The target was a pentatricopeptide repeat-containing protein from Kingdonia uniflora, possibly a single domain of the full protein.

Target sequence: MVDEATSVCRELGERDEVCWTTMIVGYSQSGREVNALVLFNDMMAENSRPDNYPISVVVSVCAKLTSLGIGKVVHGKAFRIGIECDLLVSTAFIDMYNRCGEILDTWSVFV

The binder was a helical minibinder of 78 residues.

Starting design: SREEFRQRVLEAAEKYGVSKKDALNLGYVTLPLVIGSDDEEEKRELKEEAEEEPEEPPSNEGLQKALAEIERIAIALQ

Folding the sequences together gives this model.
Amino acid sequence: MVDEATSVCRELGERDEVCWTTMIVGYSQSGREVNALVLFNDMMAENSRPDNYPISVVVSVCAKLTSLGIGKVVHGKAFRIGIECDLLVSTAFIDMYNRCGEILDTWSVFV
Amino acid sequence: SREEFRQRVLEAAEKYGVSKKDALNLGYVTLPLVIGSDDEEEKRELKEEAEEEPEEPPSNEGLQKALAEIERIAIALQ
Repeated sequence: MVDEATSVCRELGERDEVCWTTMIVGYSQSGREVNALVLFNDMMAENSRPDNYPISVVVSVCAKLTSLGIGKVVHGKAFRIGIECDLLVSTAFIDMYNRCGEILDTWSVFV
Repeated sequence: SREEFRQRVLEAAEKYGVSKKDALNLGYVTLPLVIGSDDEEEKRELKEEAEEEPEEPPSNEGLQKALAEIERIAIALQ
């Protein structure tokens, strides 16, 4: 259970990116997307330079929730730390924007 | 206003059938991430209130709509 994995990580005192990412993935796969976002927020408060994999995971959570707002904030963070062009990250953002309808709902192309 | 944001977050949750805990957590993650708010006390209060709520079964129904409305509320109240 994801709650048991979270408890084990906290008991070991390890707060590295692997531990945080494992918990975020576990919450996302369990259909607990809100908990996954809270954990990502907590991870960023502890260590502010995530690698490409945890970013791609959070972007997939945003895609599941169709959250353009949070997704754009994460996009800005990826840009500032220089990983927005990574293949894993860029593919994740394209999928997120497509699910949110940003390309199809760009009314300036039509109107 | 902090109290206005909290009230509207909870109203959106009820409207879309999202648990109080999930709604407060959505407020927590949207306030600083979407709008860059410097209202640290409101952010802390939302998270602390959510932590006091019992964990409930995951609610997927209406979650996307509630989140969209909460994001709009956060932007509008800035």

The site on the target included two helical stretches, V34 to D42 and L68 to K77, with R32 and K64 to S67 nearby. It mixed nonpolar side chains with polar and charged ones. All structures and changes in binding described here were computed, and none was measured. Each variant was made from the baseline, the best design up to that point, and compared with it. Substitutions always refer to the binder.

## Variant 1: L26S

L26S was predicted to bind far more weakly. In the baseline, this leucine in binder helix 2 lay against target V34, whereas the serine variant could not be placed reliably on the target. A small, polar side chain probably could not replace the leucine's nonpolar surface. The starting design remained the baseline.

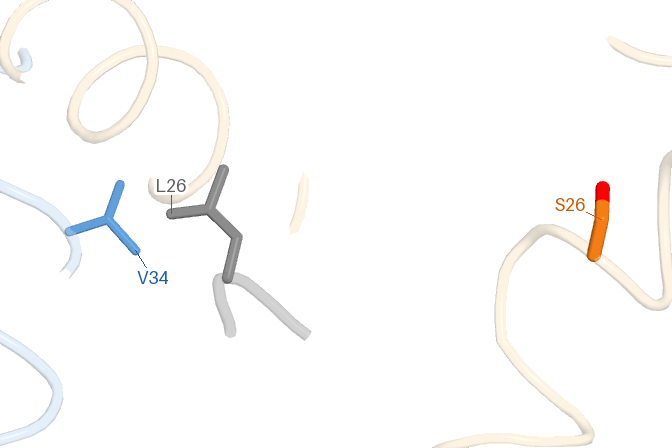
L26S beside target V34, with the variant laid onto the earlier pose; in close-ups the old side chain is gray, the new one orange and target residues blue. These views use one predicted model apiece and draw its polar contacts as dashes; the text goes by what most predictions agree on, which may be fewer bonds.

## Variant 2: P32S

With P32S, the binder was predicted to bind much more tightly. The proline in helix 2 had made no consistent contact, but serine hydrogen-bonded to target N41. Binder Y28 and L33 also engaged N41, and binder E55 gained a hydrogen bond to target N35, while binder T30, L33 and P58 lost contact with target I70, V73 and R32, respectively.

Proline lacks the backbone NH that helices use for hydrogen bonding, so removing it may have helped the helix settle against the target. This variant became the baseline.

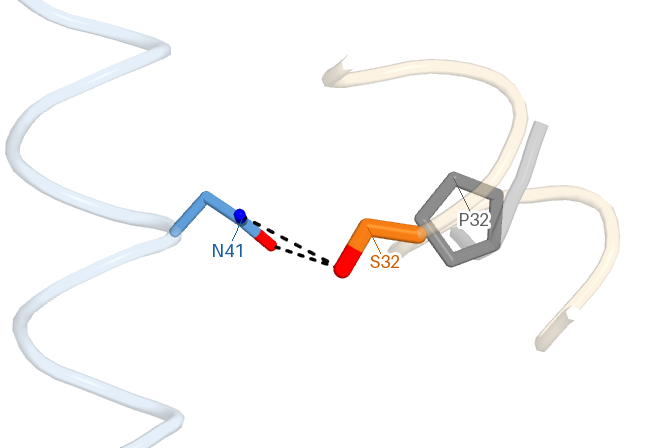
P32S with target N41.

## Variant 3: E55D and E56R

The loop substitutions E55D and E56R were predicted to be neutral together. The shorter aspartate kept the salt bridge to target R32, but lost the hydrogen bond to target N35 and sat near the like charge of target D3. Neither residue at binder position 56 made a lasting contact. The pair was not kept.

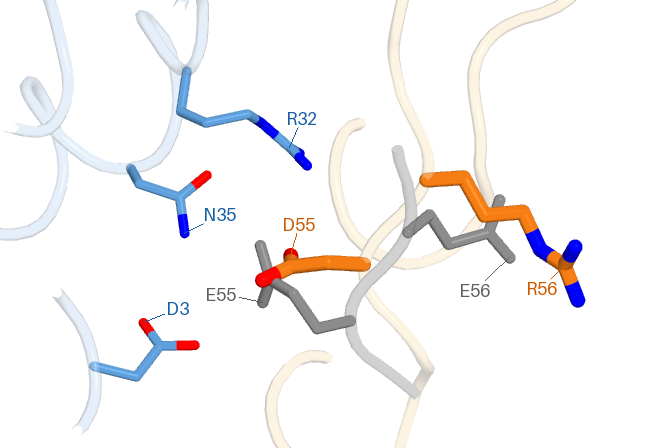
E55D and E56R with target D3, R32 and N35.

## Variant 4: V34I and N60L

Combining V34I and N60L was predicted to be beneficial. In binder helix 2, the valine had touched target I70, and the larger isoleucine reached target G69 as well. In helix 4, the new leucine grazed target K64 and L65, where asparagine had made no regular contact. Binder E55 also came to rest against target R32.

Added nonpolar contact may explain the gain, though neither substitution was tested alone. Both were carried into the new baseline.

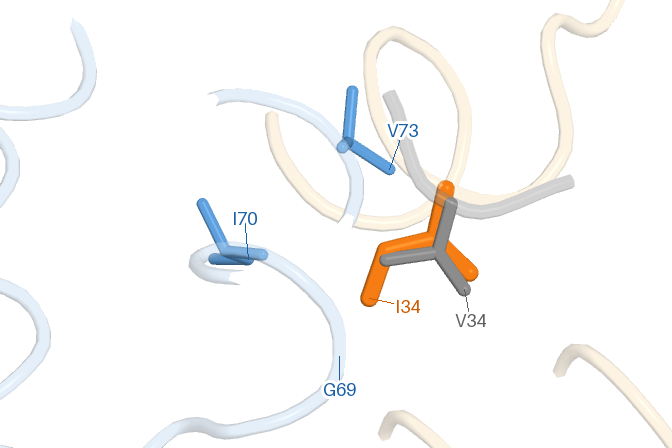
V34I with target G69, I70 and V73.

## Variant 5: Q64F

The Q64F variant was predicted to bind more weakly. The glutamine in helix 4 had hydrogen-bonded to the backbone of target K64 and lain against target L65. Phenylalanine, whose ring cannot make that bond, met target T66 instead. Binder L67 also lost target L65, and binder E71 lost its hydrogen bond to target S67, suggesting a disturbance along the helix. The baseline stood.

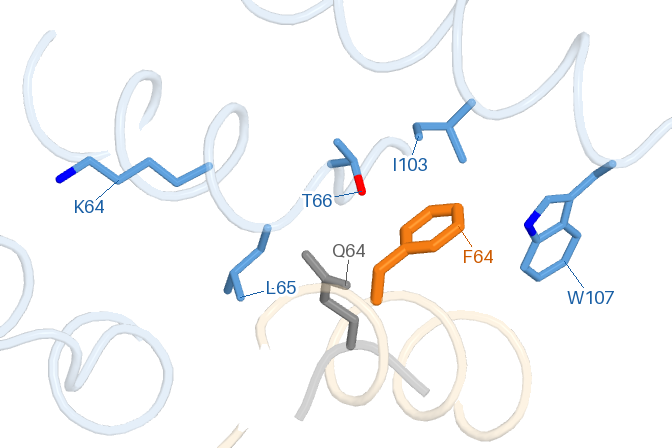
Q64F with target K64, L65, T66, I103 and W107.

## Variant 6: N25L and L63I

N25L with L63I left predicted binding about the same. In helix 2, leucine kept the asparagine's contact with target V38 and added target V34. In helix 4, isoleucine retained target V34 but gave up target L65. Neither change in nonpolar contact had an evident net effect, and the pair was set aside.

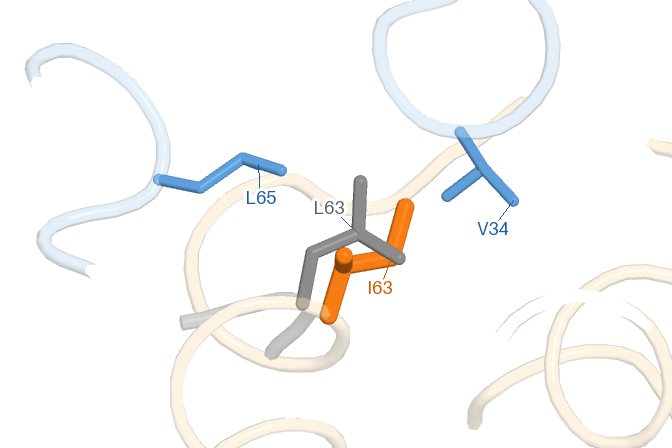
L63I with target V34 and L65.

## Variant 7: E48D and E55Q

E48D and E55Q together were predicted to be neutral. Binder position 48, in helix 3, stayed out of the interface. Glutamine at 55 still lay against target R32, but lost the salt bridge and the hydrogen bond to target N35. Those polar contacts apparently added little net benefit, perhaps because water competed for them. The baseline was unchanged.

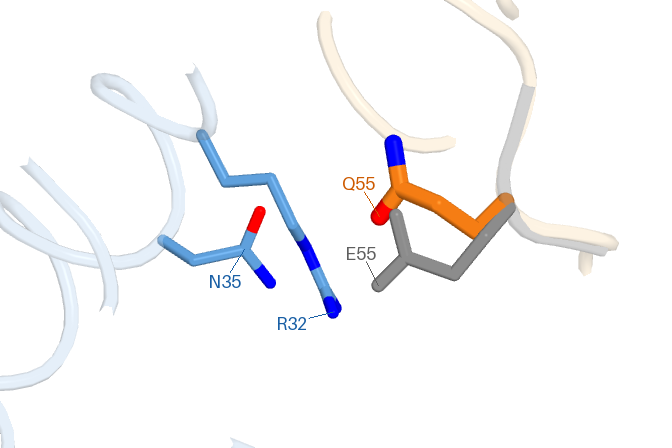
E55Q with target R32 and N35.

## Variant 8: D22V, L63I, Q64W and E71S

A variant carrying D22V, L63I, Q64W and E71S was predicted to be strongly deleterious. In the binder, V22 only brushed target V34, while I63 kept the leucine's partners. Binder W64 met target W107 in place of target K64 and L65, and binder S71 lost the hydrogen bond to target S67. Binder I34 and L67 also parted from target G69 and L65, respectively.

The loss of helix 4's hydrogen bonds was a plausible cause, but no single substitution could be blamed. None was kept.

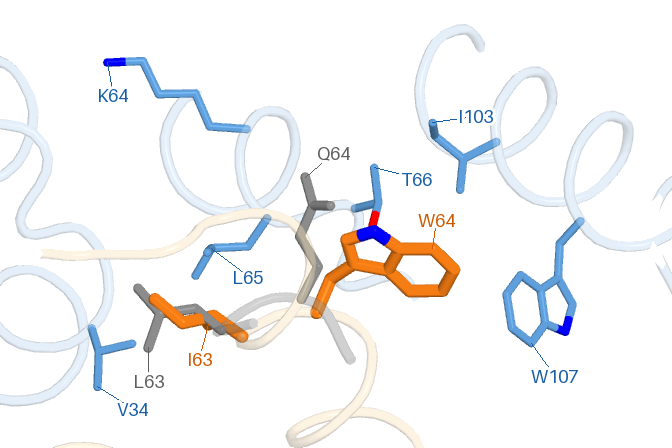
Q64W and L63I with target V34, K64, L65, T66, I103 and W107.

## Variant 9: V29Y and E56S

V29Y with E56S was predicted to bind much more weakly. The valine in helix 2 had fitted against target L37 and V38. Tyrosine kept L37 but exchanged V38 for target I70, and binder L33 lost target N41. Serine at 56 gave up only a faint contact with target R32. Crowding by the bulky ring seemed the likelier explanation, although it was not isolated. The variant was discarded.

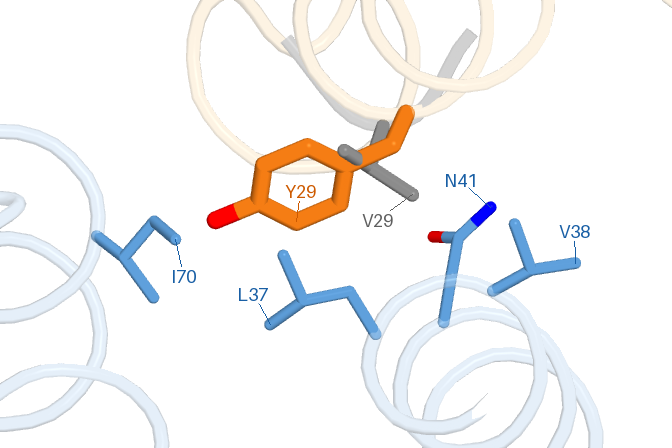
V29Y with target L37, V38, N41 and I70.

## Variant 10: E55Q

On its own, E55Q was predicted to be neutral. Glutamine stayed against target R32 and replaced the salt bridge with a hydrogen bond, while the bond to target N35 disappeared. Binder L60 rested more fully on target K64. A negative charge at 55 therefore seemed dispensable, but the baseline kept its glutamate.

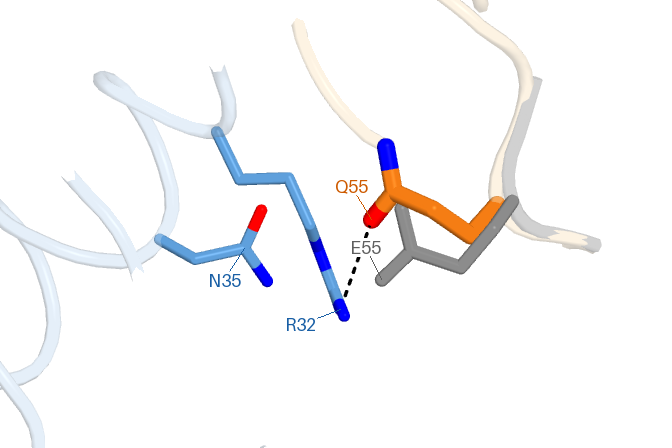
E55Q with target R32 and N35.

## Variant 11: Q7K

Q7K made no appreciable difference to predicted binding. Neither side chain at this helix 1 position engaged the target, so the added charge presumably had nothing to act on. It was not carried forward.

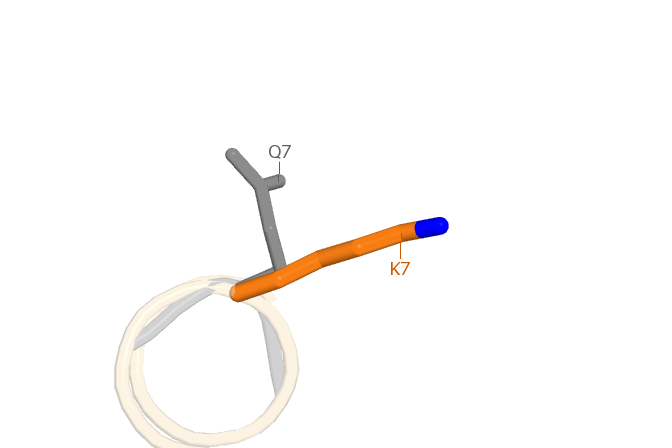
Q7K, with no target residue close enough to be drawn.

## Variant 12: K21A, Y28H, L33F and K47R

Together, K21A, Y28H, L33F and K47R were predicted to be deleterious. Binder position 21 remained out of contact. Histidine at 28 kept the hydrogen bond to target N41, but lost target V38 and D42. Phenylalanine at 33 extended from target N41 to F40, I70 and K77. Arginine at 47, in helix 3, preserved the salt bridge to target D42 and added target D3, T6 and V38. Binder E55 no longer rested against target R32.

A wider interface was thus no guarantee of improvement. Losing the tyrosine may have outweighed the additions, but the contacts did not settle this. The baseline stayed.

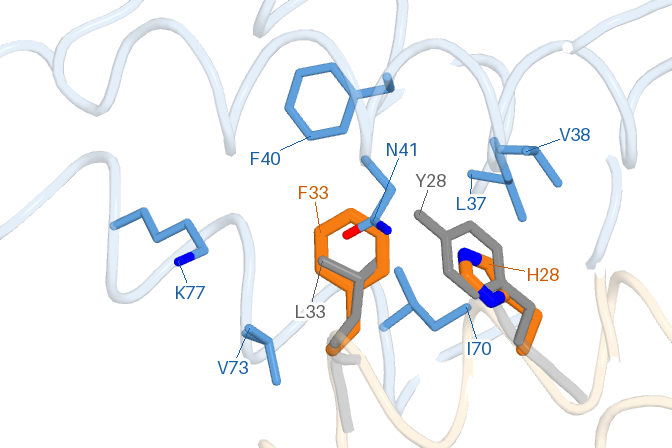
L33F and Y28H with target L37, V38, F40, N41, I70, V73 and K77.

## Variant 13: L33R and E55K

The pair L33R and E55K was predicted to bind far more weakly. Arginine at 33 met target F40 and hydrogen-bonded to target N41, which the leucine had simply touched. Lysine at 55 lost target R32 and N35, and binder Y28 and L67 lost target V38 and I70, respectively. Repulsion from target R32, or a charge placed beside nonpolar surface at 33, could have been responsible. Both substitutions were dropped.

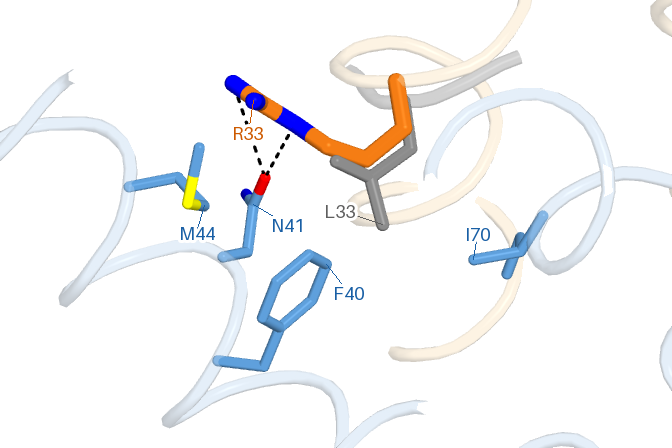
L33R with target F40, N41, M44 and I70.

## Variant 14: L63I

L63I alone was predicted to be neutral. As in variant 6, isoleucine held target V34 and let go of target L65, suggesting that the latter contact mattered little at this position. The baseline was retained.

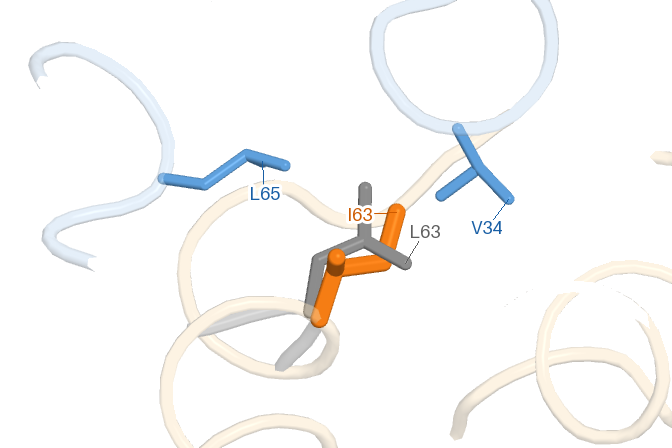
L63I with target V34 and L65.

## Variant 15: S32K, E55I, Q64N and E71D

S32K, E55I, Q64N and E71D in combination were predicted to be highly deleterious. Lysine at 32 touched target N41 without the serine's hydrogen bond, and isoleucine at 55 only skimmed target R32. In the binder's helix 4, N64 kept target L65 but missed the backbone of target K64, and D71 scarcely reached target S67.

Both helix 4 replacements were one carbon shorter, so reach may have mattered as much as polarity. The individual effects could not be separated, and none of these changes was adopted.

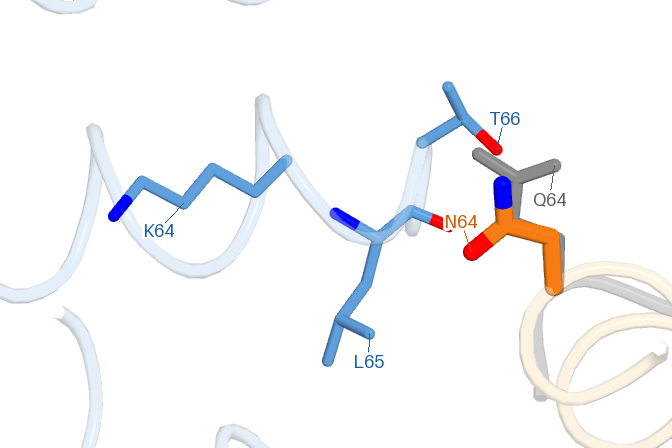
Q64N with target K64, L65 and T66.

## Variant 16: N25L, E53A, E55D and L63I

With N25L, E53A, E55D and L63I, the binder was predicted to bind more tightly. Its L25 spanned target V34 and V38, its I63 kept only target V34, and its D55 kept only the salt bridge to target R32. Loop position 53 made no contact before or after. Binder P58 regained target R32, and binder E71 settled against target S67 and hydrogen-bonded to the backbone of target G69. Binder D22 and L67 lost target V34 and I70, respectively.

Apart from E53A, each substitution had appeared in a neutral variant, so the gain could have come from the alanine or from the combination. This variant became the baseline.

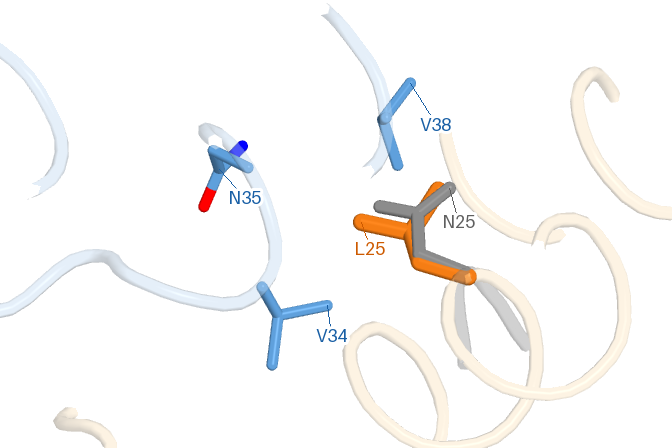
N25L with target V34, N35 and V38.

## The final design

Variant 16 was the best design overall and was predicted to bind far more tightly than the start, with a confidently modelled interface. It carried N25L, P32S, V34I, E53A, E55D, N60L and L63I.

Final sequence: SREEFRQRVLEAAEKYGVSKKDALLLGYVTLSLIIGSDDEEEKRELKEEAEEAPDEPPSLEGIQKALAEIERIAIALQ

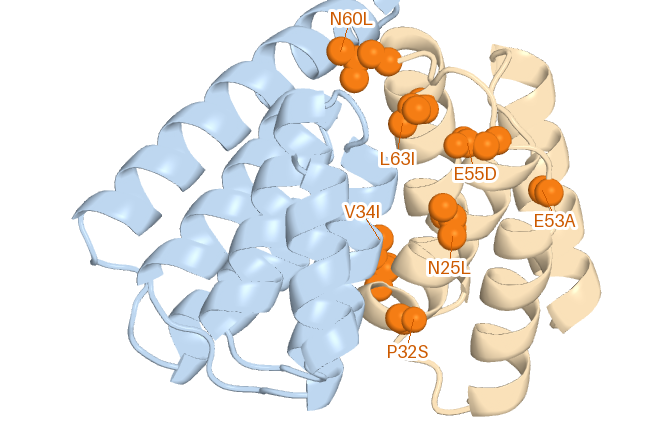
The final complex, with the target pale blue, the binder pale orange and side chains that differ from the start as orange spheres.

The predictions favored aliphatic side chains over target V34, L37, V38, L65 and I70, supplied by binder L25, L26, V29, I34, I63 and L67. Around these, they favored polar groups long enough to reach their partners: binder Y28 to target N41 and D42, binder K47 to target D42, binder Q64 to the backbone of target K64, and binder E71 to target S67 and the nearby backbone. Serine was clearly preferred to proline at binder position 32, although its hydrogen bond was not evident in the final model. Binder position 55, facing target R32, accepted glutamate, aspartate or glutamine.

The predictions argued most directly against serine at binder position 26 and phenylalanine at 64. On the less certain evidence of combined substitutions, they also disfavored a bulky ring at 29, positive charge at 33 or 55, and shortened side chains at 64 and 71.